# Designing an antibody Fv against a glutaredoxin family protein

The target is a glutaredoxin family protein from Anthocerotibacteraceae.

Target sequence: METVVVVYTKPDCPLCASLVAKLTALQPQGAFLLELRDISTRSDWEAQFAHSVPVLVVNGRTFPRPSPRIAPERLAALLAPALQRPPCSREEAY

Starting heavy (HC) and light (LC) chains, each numbered sequentially: VH: QVQLVQSGAEVKKPGASVKVSCKASGYTSTNDQIHWVRQAPGQGLEWMGNILFYYNVKNYAEKFKNRVTMTRDTSISTAYMELSRLRSDDTAVYYCARHDTRTYVMYWGQGTLVTVSS VL: DIVMTQSPLSLPVTPGEPASISCRSSQNLNSSPFPGSVEWYLQKPGQSPQLLIYKNSNRASGVPDRFSGSGSGTDFTLKISRVEAEDVGVYYCFQRAYGQNTFGQGTKVEIK

Co-folded model of the target and the binder:
Amino acid sequence: METVVVVYTKPDCPLCASLVAKLTALQPQGAFLLELRDISTRSDWEAQFAHSVPVLVVNGRTFPRPSPRIAPERLAALLAPALQRPPCSREEAY
Amino acid sequence: QVQLVQSGAEVKKPGASVKVSCKASGYTSTNDQIHWVRQAPGQGLEWMGNILFYYNVKNYAEKFKNRVTMTRDTSISTAYMELSRLRSDDTAVYYCARHDTRTYVMYWGQGTLVTVSS
Amino acid sequence: DIVMTQSPLSLPVTPGEPASISCRSSQNLNSSPFPGSVEWYLQKPGQSPQLLIYKNSNRASGVPDRFSGSGSGTDFTLKISRVEAEDVGVYYCFQRAYGQNTFGQGTKVEIK
Repeated sequence: METVVVVYTKPDCPLCASLVAKLTALQPQGAFLLELRDISTRSDWEAQFAHSVPVLVVNGRTFPRPSPRIAPERLAALLAPALQRPPCSREEAY
Repeated sequence: QVQLVQSGAEVKKPGASVKVSCKASGYTSTNDQIHWVRQAPGQGLEWMGNILFYYNVKNYAEKFKNRVTMTRDTSISTAYMELSRLRSDDTAVYYCARHDTRTYVMYWGQGTLVTVSS
Repeated sequence: DIVMTQSPLSLPVTPGEPASISCRSSQNLNSSPFPGSVEWYLQKPGQSPQLLIYKNSNRASGVPDRFSGSGSGTDFTLKISRVEAEDVGVYYCFQRAYGQNTFGQGTKVEIK
């Protein structure tokens, strides 16, 4: 199974747009699948994440929200260990 | 199944602009990335740029960044590519292609011939 | 800009023969924390391009197993174990490293 990066977002969210821009630029190099979820389209997502977006999840592990000014190279270094794990890993969050 | 339908062929004079549309007739989603690729007659494919449809995030090829504008209208599931200051070597078939970031699936439009002649 | 150079540019084949197309990048695509990857496309006569191979070696859905991809770094190869008449067209490699998305020049495969 391919590694999936999930981002929970909402409309009119500059922090979300910044993270999404960096992840879409990194996606070809990192060879990961990217799932962008707008929480305004689902009431369960909105209830869970309204105060937390953007929420970055890699293979089921939630990351701390990256700085909106994080360099793409540093974001790549942050993600690389999680992207290299087997899809069926039972590893817990950091 | 997603289909992409592009606007019809256009003939333009040097110095004009052209705006090609690309309408999705199936699902559109937050995960849609639209690429624009052109092909001059008898030549290969040339990537021009892309737009992340829902989020309006754009990335232009360096060759085109000063002449190309990629936009979209989410209400009608349509992406646009506008190329300005046209010259004869801009004559090409212009393709849009949809990439769903959750997969490696690509859907291509039928192409739009733009002819630039005096 | 990263330049992708394909070889050969023209490849006449007899049906049933193997075919091999190489693609060389001007920069090592593995120079980031992520491995670089190449896609391969086929444009049949009169058609839009279609994806054959992604991530260097993975076949796209519906692509026959006679197609295989390999390579890393600067050198990438598409192989067709037994060319069929339906395989004619122009083959392109495509890379997307560093926000630079570039096609190779294309390799025209045609029946001899």

All structures, and all verdicts on whether a change helps, harms or leaves binding alone, are computed rather than measured.

## The heavy-chain loops and their light-chain neighbors

HC Arg102 makes a backbone hydrogen bond with target Leu34 and rests on target Glu35, while LC Ser32 grazes target Gln29. How does HC R102Y + LC S32D fare?

It ranks far lower than the start. The tyrosine lies against target Val4 and Leu33 to Glu35, and the aspartate finds no lasting partner. HC positions 101 and 102 both lose their hydrogen bonds to Leu34, a likely cause.

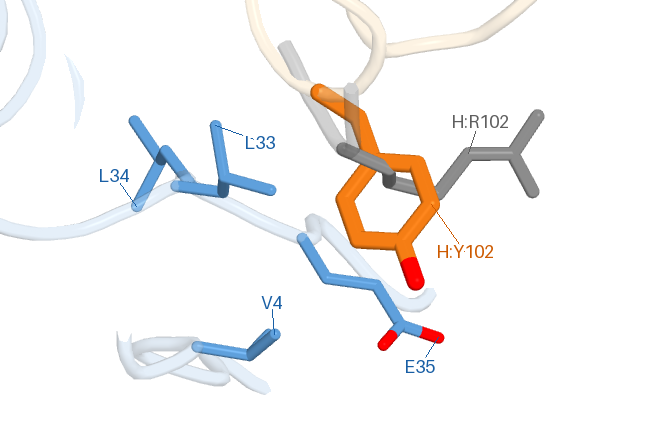
HC R102Y, old side chain gray and new orange, with target Val4, Leu33, Leu34 and Glu35 in blue. These views use one predicted model apiece and draw its polar contacts as dashes; a bond that most other predictions lack is treated as absent in the text.

HC Tyr55 hydrogen-bonds to target Thr9, HC Thr101 bonds to target Gln27 and Leu34, and LC Tyr98 brushes target Gln29. What follows from HC Y55N + HC T101D + LC Y98L?

The mutant is computed to be strongly unfavorable. No reliable pose emerges, so contacts cannot explain why.

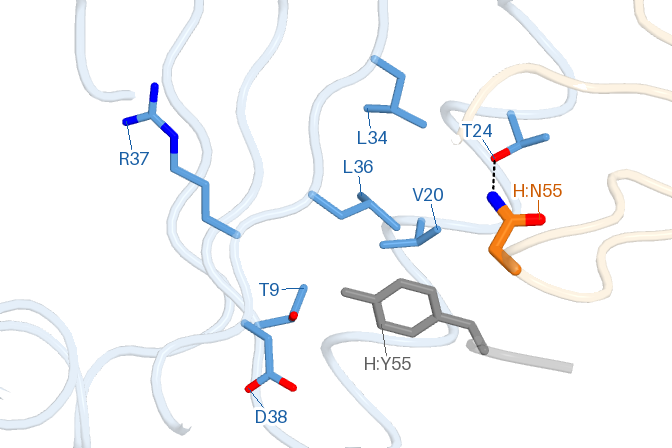
HC Y55N near target Thr9, Val20 and Leu36.

What about HC R102I + LC G99F, replacing the arginine beside target Leu34 and Glu35 and a glycine with no stable contact?

This pair ranks far lower and cannot be placed with confidence, leaving the cause open.

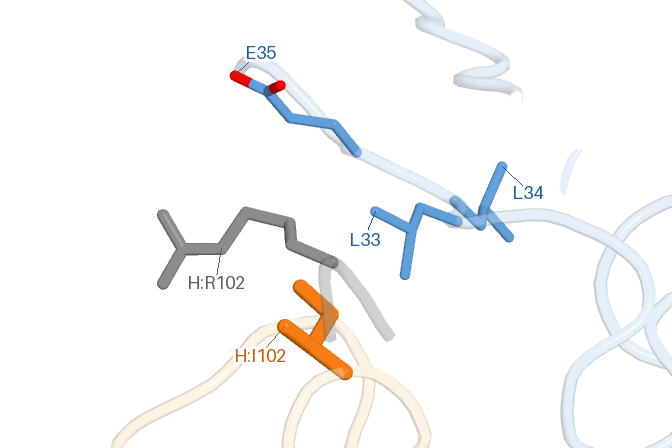
HC R102I beside target Leu33, Leu34 and Glu35.

HC Ser29 has no regular partner, HC Tyr54 hydrogen-bonds to target Asp38, and HC Arg102 pairs with target Leu34. Where does HC S29F + HC Y54F + HC R102V rank?

Far lower. Phenylalanine lacks tyrosine's hydrogen-bonding hydroxyl, but without a trustworthy pose that explanation is only a guess.

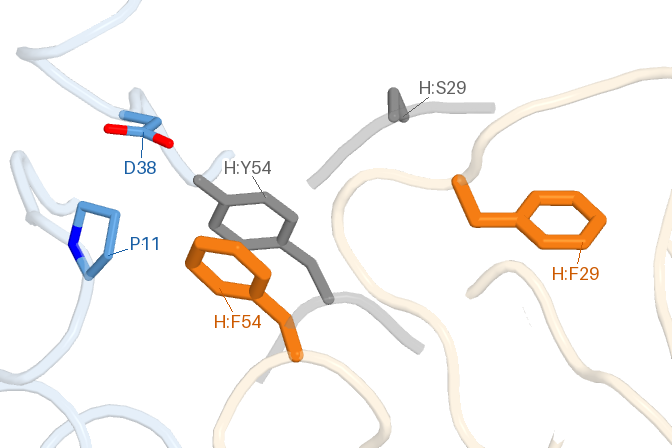
HC Y54F + HC S29F with target Pro11 and Asp38.

HC Leu52 leans on target Thr24 and Leu36. What does HC L52A + HC R102K do, shortening it while keeping a positive charge at the position beside target Glu35?

It is computed to be unfavorable. The pose shifts: alanine scarcely reaches Thr24, and lysine meets target Glu2, giving up the bond to target Leu34. Reduced packing and lost backbone pairing could both contribute.

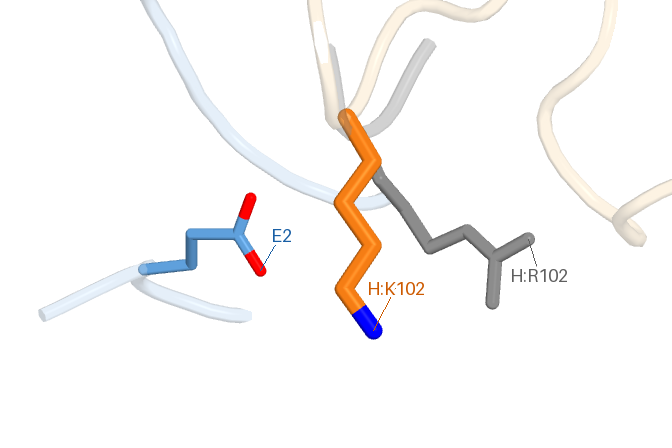
HC R102K near target Glu2, with the old binder overlaid on the new pose.

HC Tyr55 touches target Thr9, Val20 and Leu36, while LC Phe34 covers a patch including target Leu26, Ala76 and Leu83. How does HC Y55H + LC F34N compare?

It ranks far higher and becomes the working design. In a shifted pose, histidine keeps the Thr9 hydrogen bond and nestles against target Cys16, Ala17 and Val20, while asparagine makes no steady contact. HC Tyr54 also gains target Thr9, Lys10 and Leu36. The smaller side chains may let CDR-H2 settle more snugly, though neither can be credited alone.

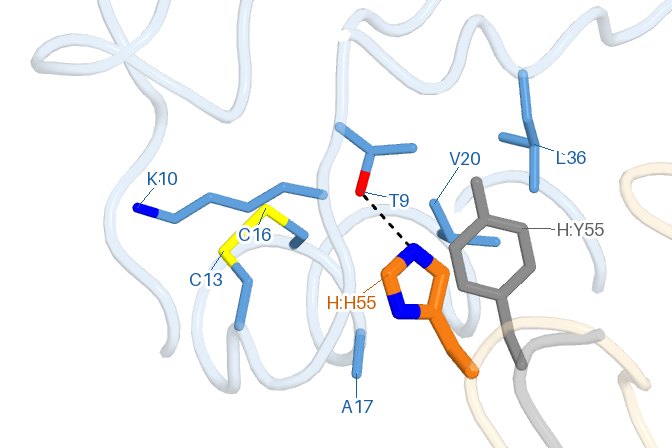
HC Y55H among target Thr9, Cys16, Ala17 and Val20.

## Along the target's Leu33 to Leu36 strand

HC Arg102 still pairs with target Leu34, the LC Leu29 backbone bonds to target Gln29, and framework LC Tyr54 has no steady contact. What comes of HC R102Q + LC L29F + LC Y54D?

The mutant ranks far lower than the working design. Glutamine only skims the strand, phenylalanine hardly meets Gln29, and aspartate stays unengaged. The lost backbone bonds probably matter.

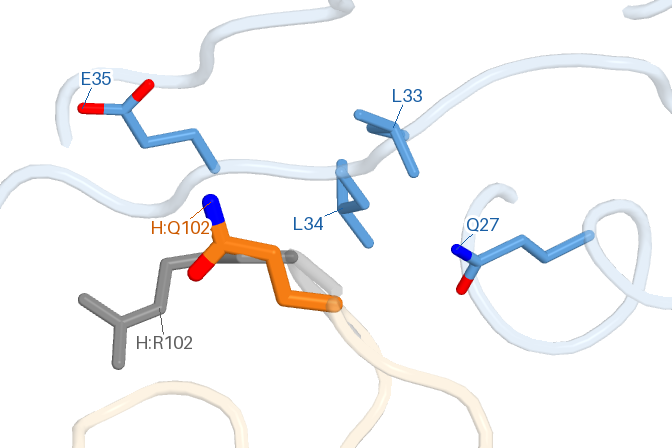
HC R102Q with target Gln27, Leu33, Leu34 and Glu35.

HC Asn31 hydrogen-bonds to the backbone of target Leu36. How does HC N31D + LC Y54P, which also changes that unengaged framework tyrosine, turn out?

It is computed to be highly unfavorable, with no dependable pose. Aspartate lacks asparagine's side-chain hydrogen-bond donor, and proline might distort the framework.

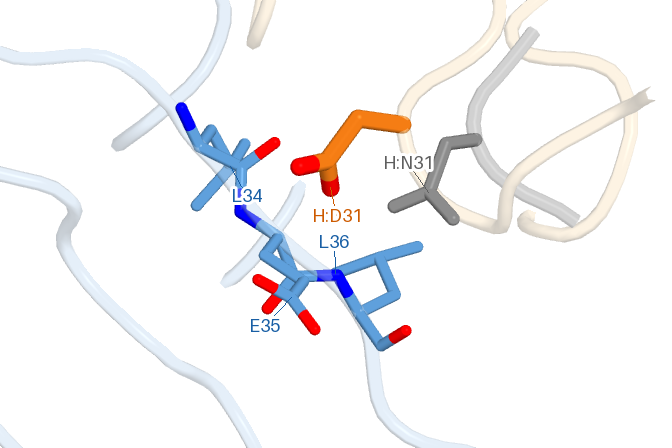
HC N31D by target Leu34, Glu35 and Leu36, with the mutant overlaid on the earlier pose.

HC Thr101 holds target Gln27 and Leu34, LC Tyr98 now contacts target Ala25 and Pro72, and LC Tyr54 remains free of the target. What is the effect of HC T101D + LC Y54W + LC Y98T?

The combination ranks far lower, and its placement is uncertain. Both mutants carrying HC T101D behave this way, suggesting that a carboxylate suits the strand edge poorly, though neither isolates it.

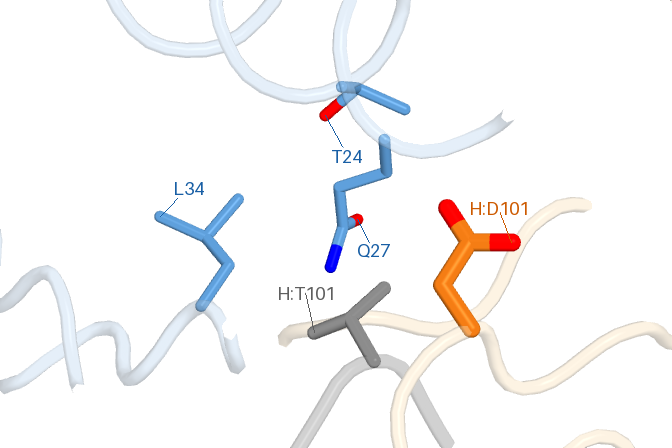
HC T101D near target Thr24, Gln27 and Leu34.

HC Tyr104 bonds to the target's Gln27 backbone and touches its Leu33. What happens with HC Y104H + LC Y98H, which also replaces the ring on target Ala25 and Pro72?

The rank is essentially unchanged, and the working design stays. HC His104 keeps Leu33 and hydrogen-bonds to target Glu2, while LC His98 disengages. Gains and losses may cancel.

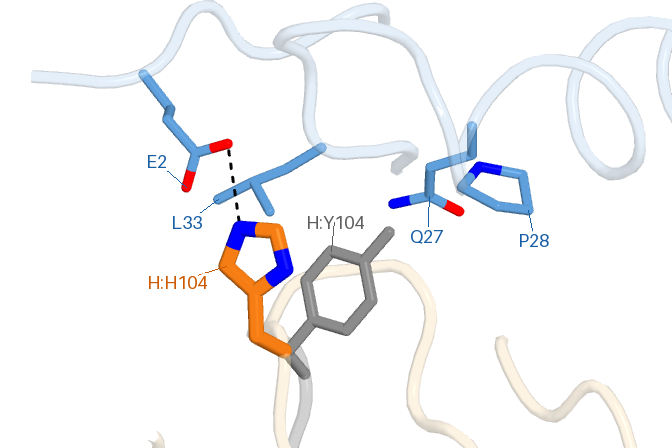
HC Y104H with target Glu2, Gln27, Pro28 and Leu33.

## The target's helices and the patch around Asp38

HC Tyr54 bonds to target Asp38 amid broad packing, LC Leu29 bonds to target Gln29, and LC Arg96 rests on target Pro28. Where does HC Y54F + LC L29S + LC R96W land?

It ranks lower. Phenylalanine retains some packing but loses the Asp38 bond, serine lets go of Gln29, and tryptophan keeps Pro28. The missing hydrogen bonds are a plausible cause.

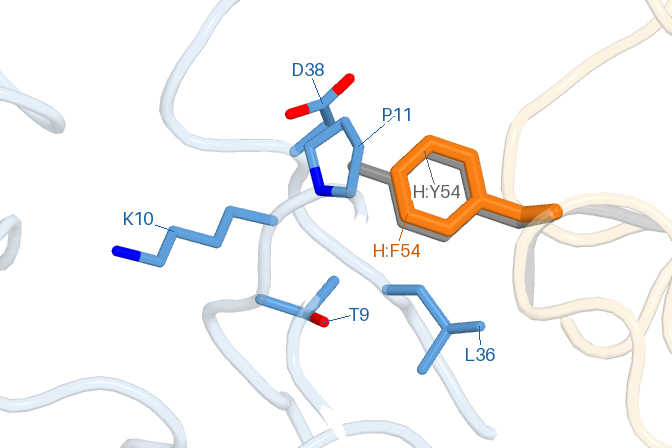
HC Y54F among target Thr9, Lys10, Pro11, Leu36 and Asp38.

LC Ser32 grazes target Glu73, LC Pro35 touches target Gln29, and LC Tyr98 lies on target Ala25 and Pro72. How does LC S32P + LC P35F + LC Y98G fare?

It is computed to be favorable and becomes the working design. Proline packs against Glu73, and phenylalanine spreads across target Leu26, Gln29, Pro72, Glu73 and Ala76, while glycine hardly reaches Ala25. A ring bridging these helices may outweigh the contacts lost, though the replacements are not separated.

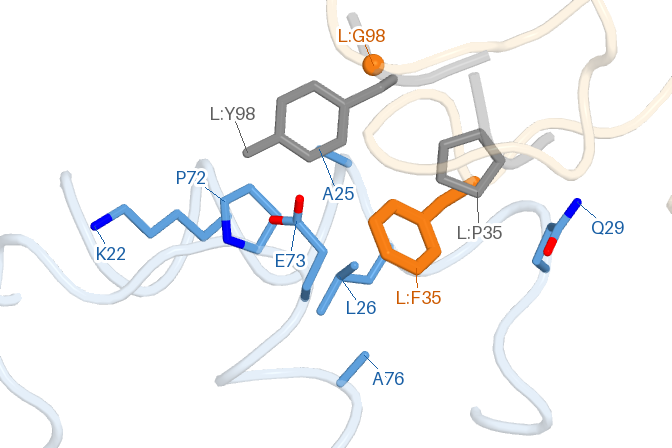
LC P35F + LC Y98G with target Ala25, Leu26, Gln29, Pro72, Glu73 and Ala76.

HC Thr101 bonds to target Leu34 through both backbone and side chain, whereas LC Gly99 has no stable partner. What does HC T101I + LC G99L bring?

A far lower rank. Isoleucine packs against target Leu34 and Leu36, and leucine reaches target Ala25, but the threonine's hydrogen bonds vanish. Added nonpolar contact apparently cannot replace them.

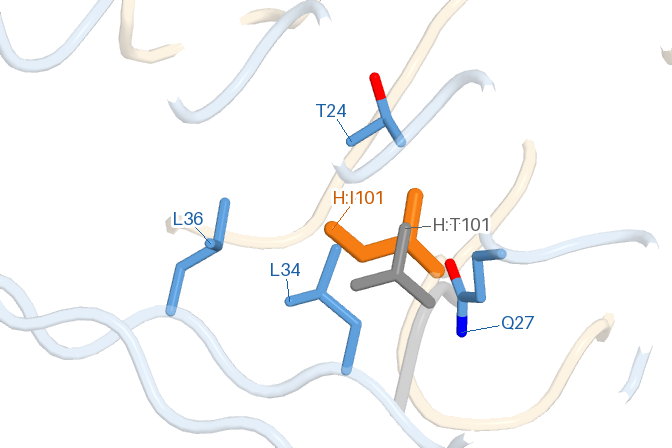
HC T101I beside target Thr24, Gln27, Leu34 and Leu36.

HC Gln33 brushes target Thr24, LC Leu29 bonds to target Gln29, and LC Phe35 spans the helices. How does HC Q33L + LC L29F + LC F35L compare?

The mutant is computed to be unfavorable. HC Leu33 settles on Thr24 and LC Phe29 preserves the backbone bond, but LC Leu35 retains only Gln29. Leucine seems too small to bridge the patch.

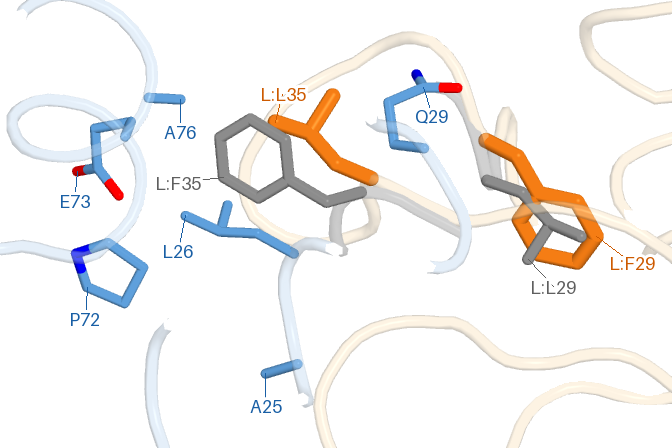
LC F35L + LC L29F near target Leu26, Gln29, Pro72, Glu73 and Ala76.

HC Tyr54 contacts target Thr9, Lys10, Pro11 and Asp38, while HC Thr103 skims target Leu33. What results from HC Y54G + HC T103L?

This mutant ranks far lower and yields no credible pose. Removing such a well-connected ring is a reasonable suspect, although the leucine may contribute.

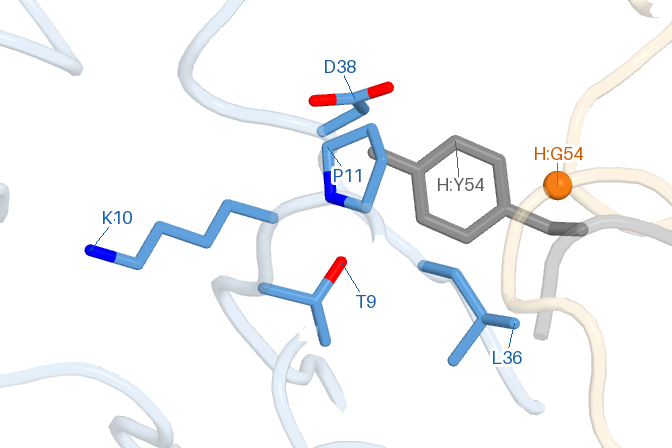
HC Y54G with target Thr9, Lys10, Pro11 and Asp38.

## Around the target's Pro28

HC Thr30 sits against target Leu36, and LC Arg96 against target Pro28. Where does HC T30I + LC R96F rank?

Far lower. Both positions keep their partners, and isoleucine adds target Asp38. HC Tyr54 slips off target Thr9 and LC Pro32 off target Glu73, but these changes hardly explain so large a drop.

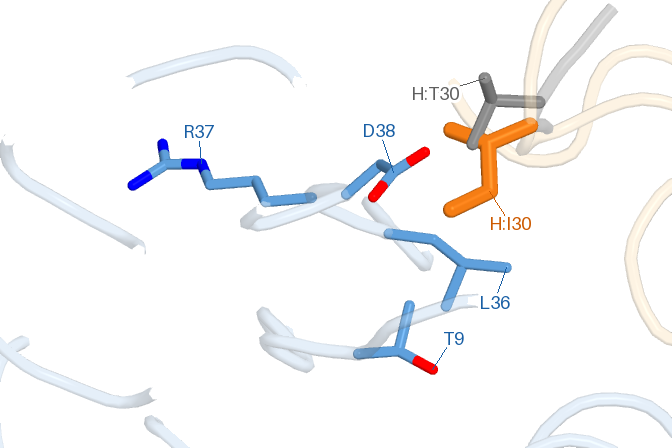
HC T30I near target Thr9, Leu36, Arg37 and Asp38.

HC His99 only grazes target Gln27. What happens with HC H99R + LC R96F, again replacing the arginine on target Pro28?

The pair is computed to be roughly neutral and is not kept. HC Arg99 has no lasting contact, and phenylalanine stays on Pro28. This points toward HC T30I as the previous mutant's problem, without proving it.

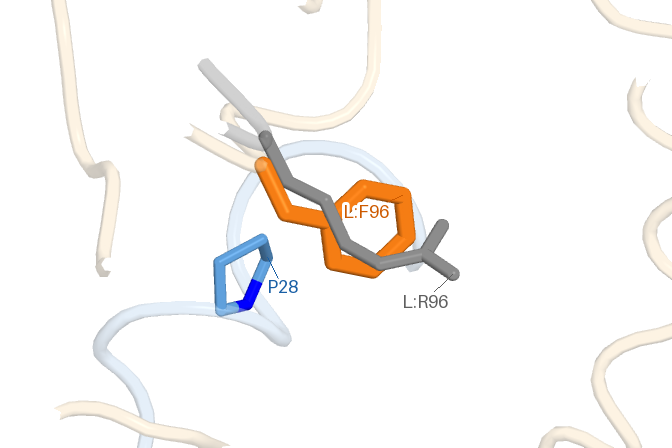
LC R96F against target Pro28.

## The whole interface

The best design carries HC Y55H + LC S32P + LC F34N + LC P35F + LC Y98G. It ranks far higher than the start, with a confidently predicted interface.

Its sequence: VH: QVQLVQSGAEVKKPGASVKVSCKASGYTSTNDQIHWVRQAPGQGLEWMGNILFYHNVKNYAEKFKNRVTMTRDTSISTAYMELSRLRSDDTAVYYCARHDTRTYVMYWGQGTLVTVSS VL: DIVMTQSPLSLPVTPGEPASISCRSSQNLNSPPNFGSVEWYLQKPGQSPQLLIYKNSNRASGVPDRFSGSGSGTDFTLKISRVEAEDVGVYYCFQRAGGQNTFGQGTKVEIK

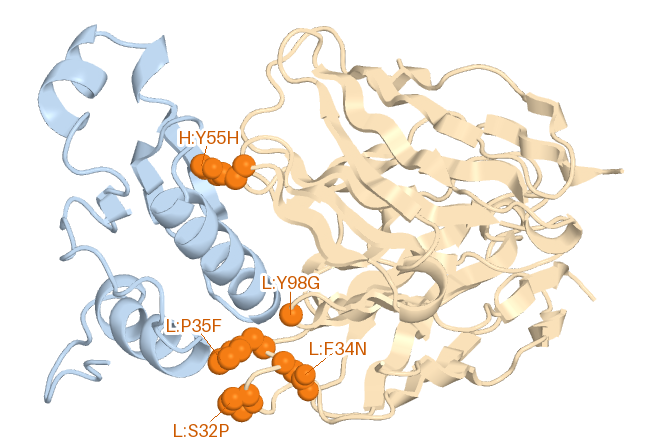
The final complex, target pale blue and binder pale orange, with side chains changed from the start as orange spheres.

Along the target's Leu34 to Leu36 stretch, the predictions favor hydrogen bonds to the backbone from HC Asn31, HC Thr101 and HC Arg102, with HC Thr30 packed alongside. In CDR-H2 they favor HC Tyr54, whose hydroxyl can reach target Asp38, and the compact polar ring of HC His55 by target Thr9. Across the helices they favor a broad aromatic side chain, LC Phe35, with LC Pro32 nearby. LC Lys55 adds a modelled salt bridge to target Glu2, though it is never varied.

HC positions 99 and 104 and LC positions 96 and 98 appear more tolerant. The predictions disfavor mutants that replace HC Thr101 or HC Arg102, strip the hydroxyl or ring from HC Tyr54, or shrink LC Phe35. Because every mutant combines replacements, each of these preferences remains an inference.